# Engineering a nanobody against a family 2 glycosyl transferase

The target is a family 2 glycosyl transferase from the Terrabacteria group.

Target sequence: MPKYSLIIPIYNEEETIPELYRRVSDVMDSLDDSVELILINDGSRDCSLNLMRELQERDARVCYISFARNFGHQAAVTAGLNFARGQVIVVLDADLQDPPELIPKMIEFWQAGYHVVYAQRTKRKKKVGLNA

Starting nanobody, numbered sequentially like the target: QVQLVESGGGLVQAGDSLRVSCAGSGFTFSSYNMGWFRQAPGKEREFVASISSDGSTYYADSVRGRFTISRDNAESMMYLQMNSLKPEDTAVYYCAAARIKYDSRGRLIFIVYWGQGTQVTVSS

This is the structural model for those sequences.
Amino acid sequence: MPKYSLIIPIYNEEETIPELYRRVSDVMDSLDDSVELILINDGSRDCSLNLMRELQERDARVCYISFARNFGHQAAVTAGLNFARGQVIVVLDADLQDPPELIPKMIEFWQAGYHVVYAQRTKRKKKVGLNA
Amino acid sequence: QVQLVESGGGLVQAGDSLRVSCAGSGFTFSSYNMGWFRQAPGKEREFVASISSDGSTYYADSVRGRFTISRDNAESMMYLQMNSLKPEDTAVYYCAAARIKYDSRGRLIFIVYWGQGTQVTVSS
Repeated sequence: MPKYSLIIPIYNEEETIPELYRRVSDVMDSLDDSVELILINDGSRDCSLNLMRELQERDARVCYISFARNFGHQAAVTAGLNFARGQVIVVLDADLQDPPELIPKMIEFWQAGYHVVYAQRTKRKKKVGLNA
Repeated sequence: QVQLVESGGGLVQAGDSLRVSCAGSGFTFSSYNMGWFRQAPGKEREFVASISSDGSTYYADSVRGRFTISRDNAESMMYLQMNSLKPEDTAVYYCAAARIKYDSRGRLIFIVYWGQGTQVTVSS
């Protein structure tokens, strides 16, 4: 079972998928545990699905789910969440406005907030006096 | 389509104030934690400020007391009021939206979106 699941909805992104994958795969290599990449084809009409199939064939970490037609971003995210096996799930867009290199920093930042709240409620009683 | 669009950047002089804005669309704005990050040339993107869905705010030490983050959920807007600007505040300022929750199976879910950025330049 992977620790991390990265979910990327895709609609007509044939031009961006190669760079997206290269950058995302580097991030996946840098994470501290096993990662699955879940690509959701939201009914693309270009070569996006063919590219996703090729990625799955050459990288065992990659899976895809394909819709017969476009159902929209939220439906694609929901399908990815239902499929994902990771304990930590990250959803990001395919359009490279969301730099995948920031995923580890975002996890660290938001988990630090969670750790403070989590530790204050149960396991942070010894630690709260030091840094909360 | 989820979009975050920053605006309000510009060229100002040291000591000036500037307000940058972020408009969100394509998601339930009020349920997301919102934040500002910045990136100077040749440097890594760094945290500036955040405001959670419940209104709690957090600031990097370098901006505490000078910057104020706020949000207007009815208009799907987030703001960063930057006072007493310094040349070292020069950067591209990025809006980020994150939803962090546990699902019914106990899994931690991060949904994170970024804007394209707005340039803030502070001349000495």

Every structure and binding outcome here comes from a computed prediction of the interface, not from measurement.

## CDR3 and the target strand

In round 1, K101→F/R107→N is likely detrimental to binding relative to the starting design, which remains the parent sequence. Binder K101 has no stable contact, but R107 hydrogen-bonds to the backbone of target L81 and A84 and lies against Q87 and I89. The variant cannot be placed reliably, perhaps because asparagine lacks arginine's reach.

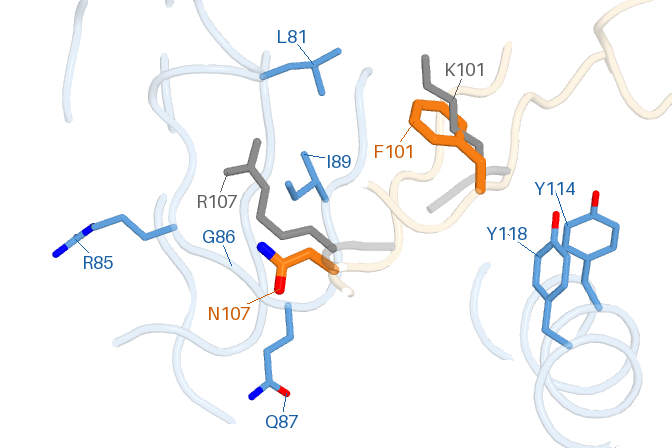
R107→N/K101→F near target L81, Q87 and I89, with old side chains gray, new ones orange and target residues blue. Throughout, dashed lines are the polar contacts of just the one model drawn; the description keeps to bonds found in a majority of the models.

Round 2's variant, R105→S/I109→V, gives a predicted affinity loss. Binder R105 only grazes target L81 and N82, while binder I109 rests on L81 and I89. Valine may cover this hydrophobic spot less well, but no dependable model of the complex emerges.

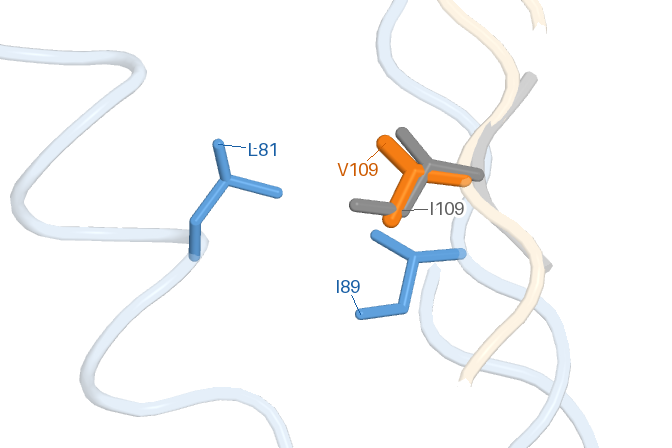
I109→V beside target L81 and I89.

## The helical face

In round 3, G35→F/I100→F produces tighter predicted binding than the parent sequence. In CDR1, G35 has no lasting contact, whereas F35 meets target M106 and F109. In CDR3, F100 keeps isoleucine's contact with target W110 and adds V88 and I107. The binder shifts, gaining contacts through its F37 and Y58 and losing some through its I109 and F110. The two rings plausibly bury more hydrophobic surface, and both are carried forward.

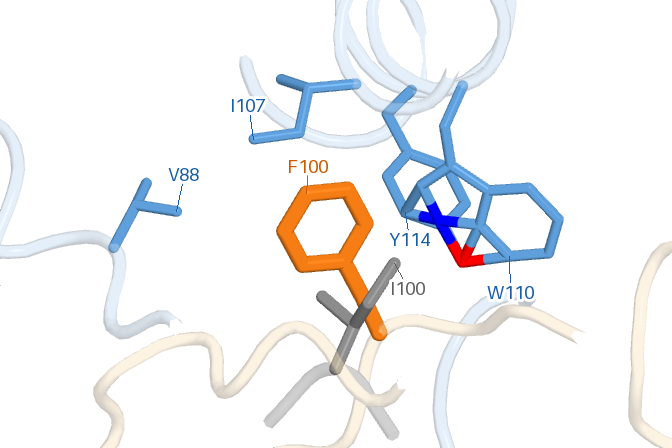
I100→F among target V88, I107 and W110.

In round 4, N33→L/Y58→R raises predicted binding. Binder N33 only brushes target W110, while L33 lies against both F109 and W110, aromatic partners that should suit leucine. CDR2 position 58 contacts target F109 before and after, and binder R45 gains a hydrogen bond to the backbone of target Q97. Both replacements are kept, although their separate contributions are unknown.

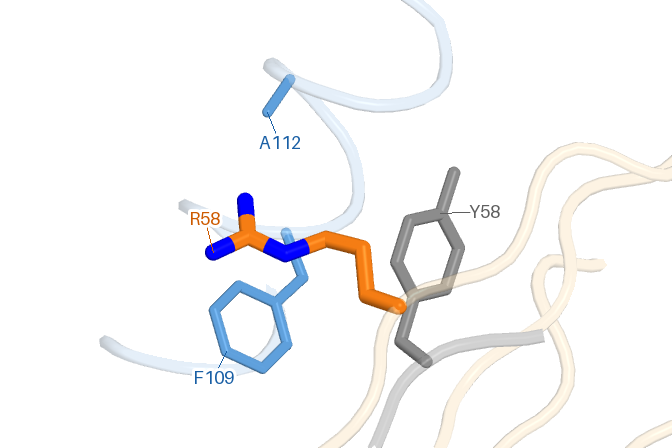
Y58→R beside target F109 and A112.

## Along CDR3

Round 5's Y32→R/I109→P is likely very detrimental relative to the parent sequence. Binder Y32 has no stable contact, while I109 rests on target I89, between two binder residues that pair with the target strand. Proline lacks an amide hydrogen and restricts the backbone, so it may distort this pairing, though the variant yields no trustworthy structure.

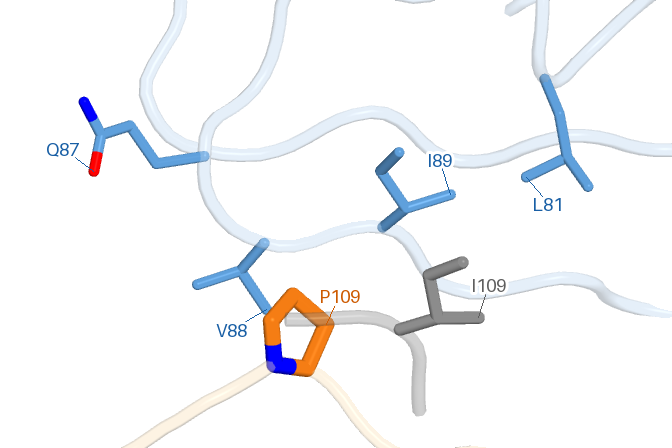
I109→P, laid onto the parent's pose, near target Q87, V88 and I89.

Round 6's variant, Y102→N/V112→N, gives a predicted affinity gain. Binder position 102 trades a faint contact with target Y118 for one with L130. V112 sits against target I103 and M106, whereas N112 only skims M106, and binder R45 loses its hydrogen bond to target Q97. These contacts do not explain the gain. Both asparagines join the parent sequence.

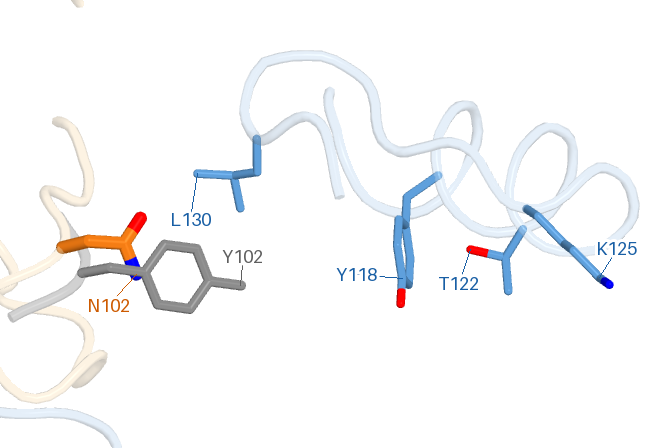
Y102→N near target Y118 and L130.

## The hydrophobic center

In round 7, F35→S/A97→G sharply lowers predicted binding. Binder F35 covers target M106 and F109, but serine scarcely reaches M106, and G97 loses alanine's light touch on that methionine. The binder shifts, and its framework W114 also leaves target M106. Uncovering this nonpolar patch probably accounts for the cost.

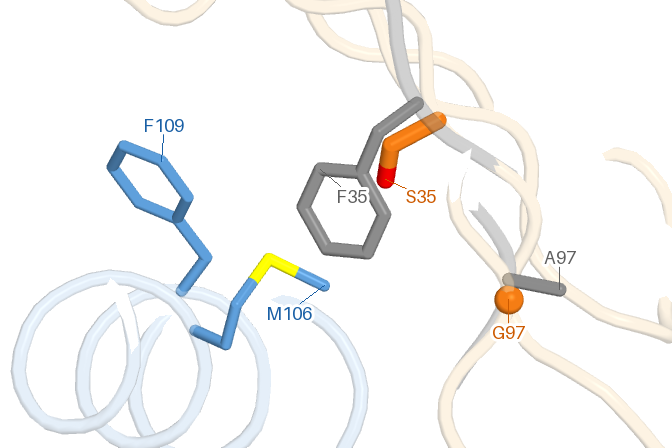
F35→S/A97→G opposite target M106 and F109.

In round 8, F100→H/F110→I produces much looser predicted binding than the parent sequence. H100 keeps target W110 but loses V88 and I107. Binder I110 retains target V90 and the backbone bond to I89, but exchanges I103, M106 and I107 for W110. The shifted pose adds a backbone bond to target V91 and a salt bridge from binder E44 to target K105, which apparently cannot repay the lost packing.

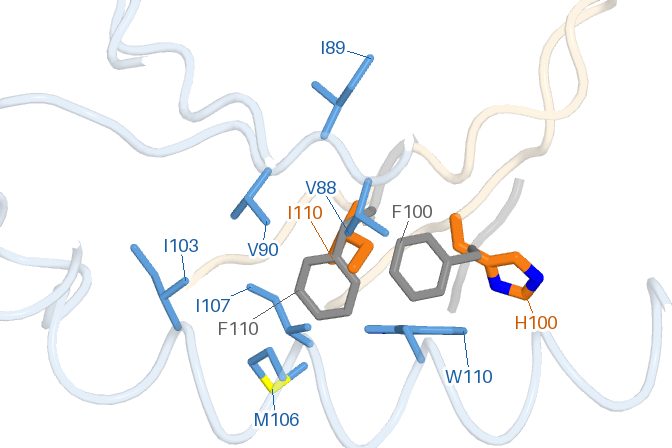
F110→I/F100→H among target V88, V90, I103, M106, I107 and W110.

## CDR2 and the aromatic side of the helix

Round 9's S53→D/R58→Y is likely strongly detrimental to binding. D53 turns serine's glancing contact with target Y114 into a hydrogen bond, while Y58 leaves target F109 and merely grazes G113 and K126. Either the lost packing or the cost of desolvating aspartate could outweigh the new bond.

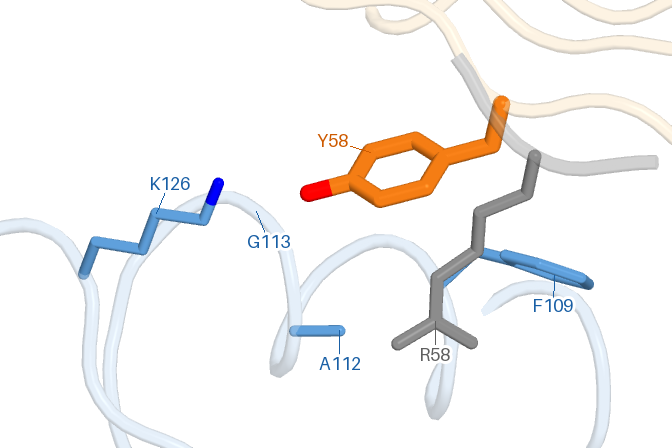
R58→Y near target F109, G113 and K126.

Round 10's variant, L33→P/S50→N, gives a large predicted affinity loss. Proline gives up leucine's hold on target F109 and W110, and N50 loses serine's faint contact with F109. Binder F47 and F110 also lose helix contacts, suggesting that the disturbance spreads beyond the replaced residues.

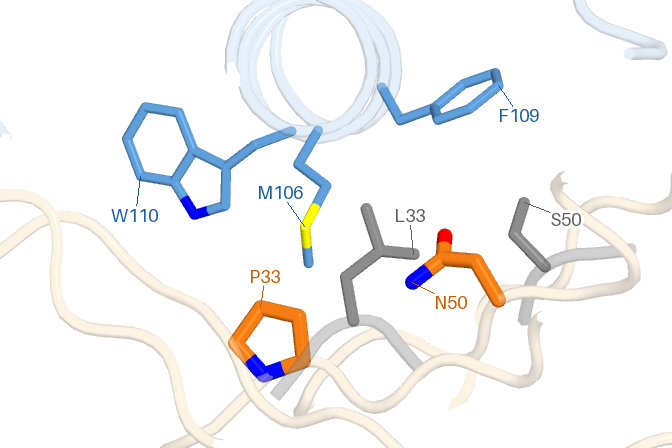
L33→P/S50→N opposite target M106, F109 and W110.

In round 11, R58→L/A98→I produces looser predicted binding than the parent sequence. Leucine, like arginine, contacts target F109, and I98 in CDR3 presses on target M106 and W110, which alanine only brushes. Binder F47, however, loses target K105. The added bulk or the missing charge may alter how the binder sits.

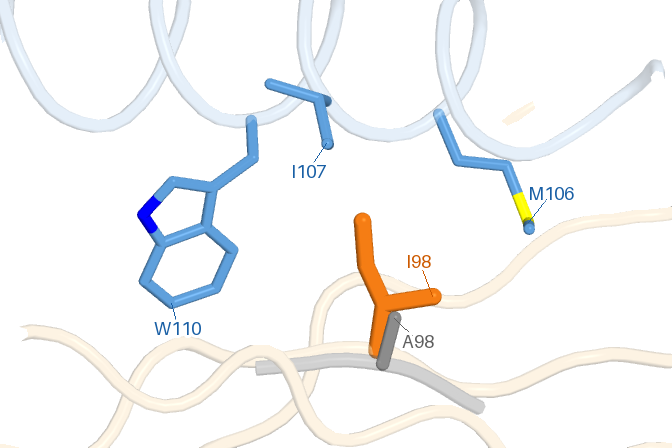
A98→I beside target M106, I107 and W110.

In round 12, S50→G/F100→H greatly lowers predicted binding. Binder position 50 still skims target F109, but H100 again keeps target W110 while losing V88 and I107, and neighboring contacts rearrange. Although neither histidine variant isolates this replacement, both suggest that a smaller, more polar ring suits the site poorly.

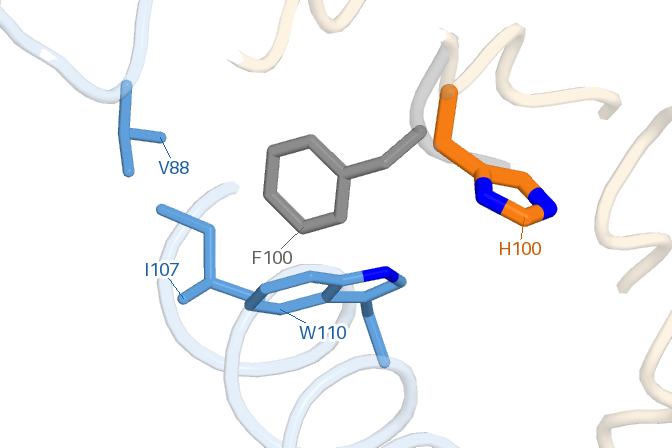
F100→H among target V88, I107 and W110.

## Where strand meets helix

Round 13's S50→T/F110→G is likely very detrimental relative to the parent sequence. T50 makes fuller contact with target F109 than serine does. Binder G110 keeps the backbone bond to target I89 but loses all packing against V90, I103, M106 and I107, and the pose moves. Strand pairing seems insufficient without a side chain bridging to the helix.

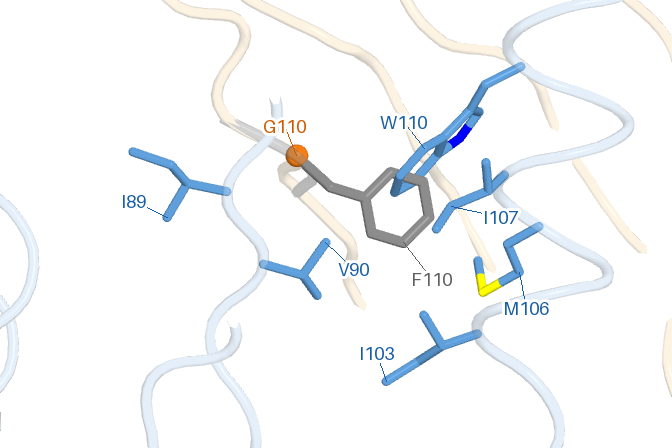
F110→G among target I89, V90, I103, M106 and I107.

Round 14's variant, S31→M/I109→S, gives a large predicted affinity loss. In CDR1, M31 loses serine's marginal contact with target Y114. Binder I109 lies against target I89, whereas S109 only grazes L81 and I89. Together with the valine and proline variants, this suggests that the position favors a sizable, strand-forming hydrophobic residue.

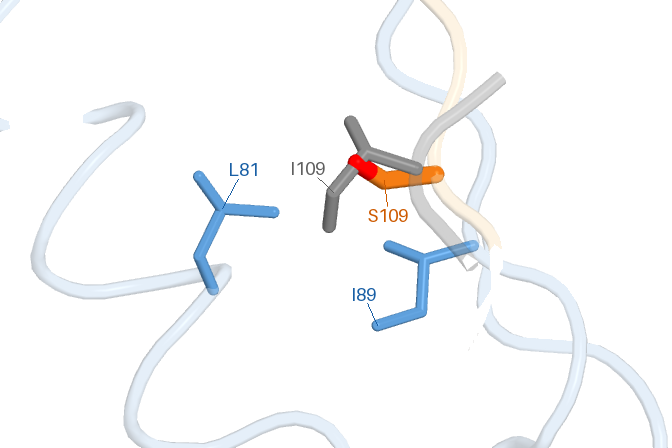
I109→S beside target L81 and I89.

## CDR1 against the helix

In round 15, L33→N/F35→G produces looser predicted binding than the parent sequence. Both positions revert to their starting residues: N33 contacts target W110 but not F109, and G35 gives up M106 and F109. Binder F100 and F110 lose target V88 and I103, respectively, so CDR1 may also help seat CDR3.

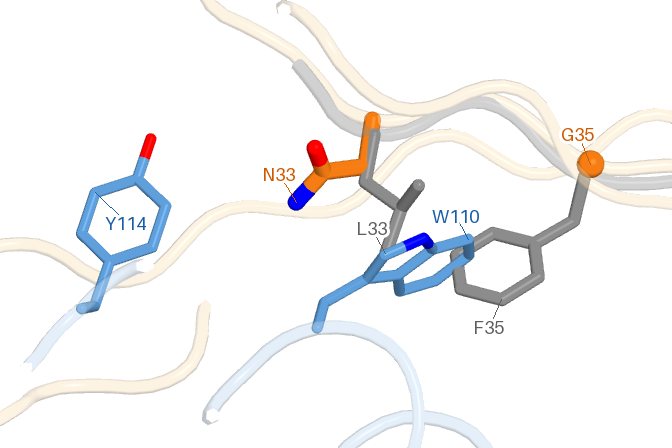
L33→N/F35→G near target W110 and Y114, with the parent laid onto the variant's pose.

In round 16, L33→Y/F35→K sharply lowers predicted binding. The parent's two residues cover target M106, F109 and W110, while the variant has no reliable placement. Lysine would bring a charge to a nonpolar patch, and tyrosine might crowd it.

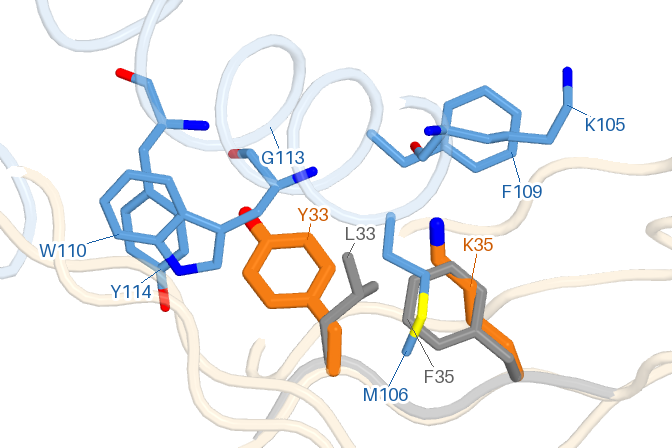
L33→Y/F35→K, laid onto the parent's pose, near target M106, F109 and W110.

Round 17's L33→M/R58→L is likely detrimental to binding. Methionine preserves leucine's contacts with target F109 and W110, but L58 retains little of arginine's contact with F109. Binder F47 loses target K105, as in the other L58 variant, which hints that arginine helps position this side of the interface.

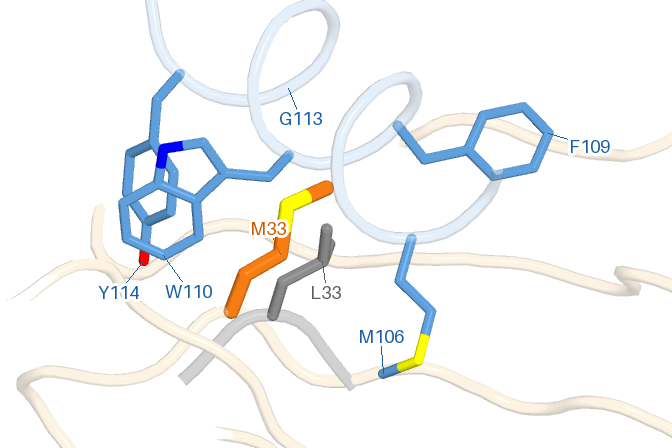
L33→M beside target F109 and W110.

## What the target wants from a binder

The best design is the one from round 6, carrying N33→L/G35→F/Y58→R/I100→F/Y102→N/V112→N. Its interface is confidently modelled, and its predicted binding is far better than that of the starting design.

Final sequence: QVQLVESGGGLVQAGDSLRVSCAGSGFTFSSYLMFWFRQAPGKEREFVASISSDGSTRYADSVRGRFTISRDNAESMMYLQMNSLKPEDTAVYYCAAARFKNDSRGRLIFINYWGQGTQVTVSS

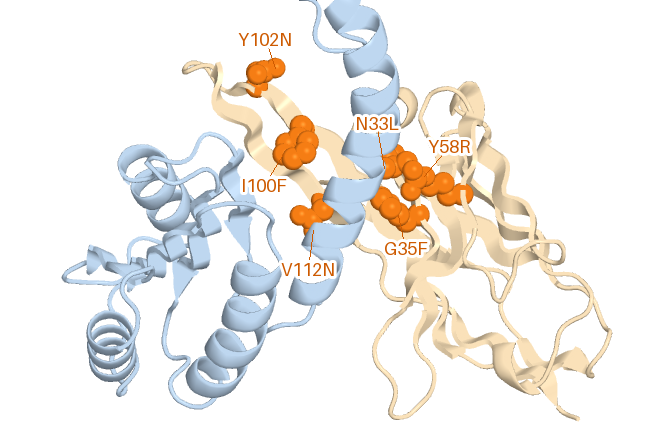
The final complex, with the target pale blue, the binder pale orange and side chains that differ from the start as orange spheres.

The predictions favor hydrophobic cover for the target helix at M106, I107, F109 and W110. The binder supplies it with leucine at 33 and phenylalanines at 35, 100 and 110, with arginine at 58 also against target F109. Framework F37, R45, F47 and W114 extend the interface over target P99, L102 and K105.

They also favor a CDR3 that pairs with the target strand at Q87 and I89 through the backbone of binder L108 and F110. Alongside, a long hydrogen-bond donor, binder R107, reaches the target backbone, and binder I109 covers target I89.

Because replacements come in pairs, these individual preferences remain inferences. The predictions disfavor small or polar residues at the hydrophobic positions, lysine at 35, proline at 33 or 109, and trading established packing for an extra hydrogen bond or salt bridge.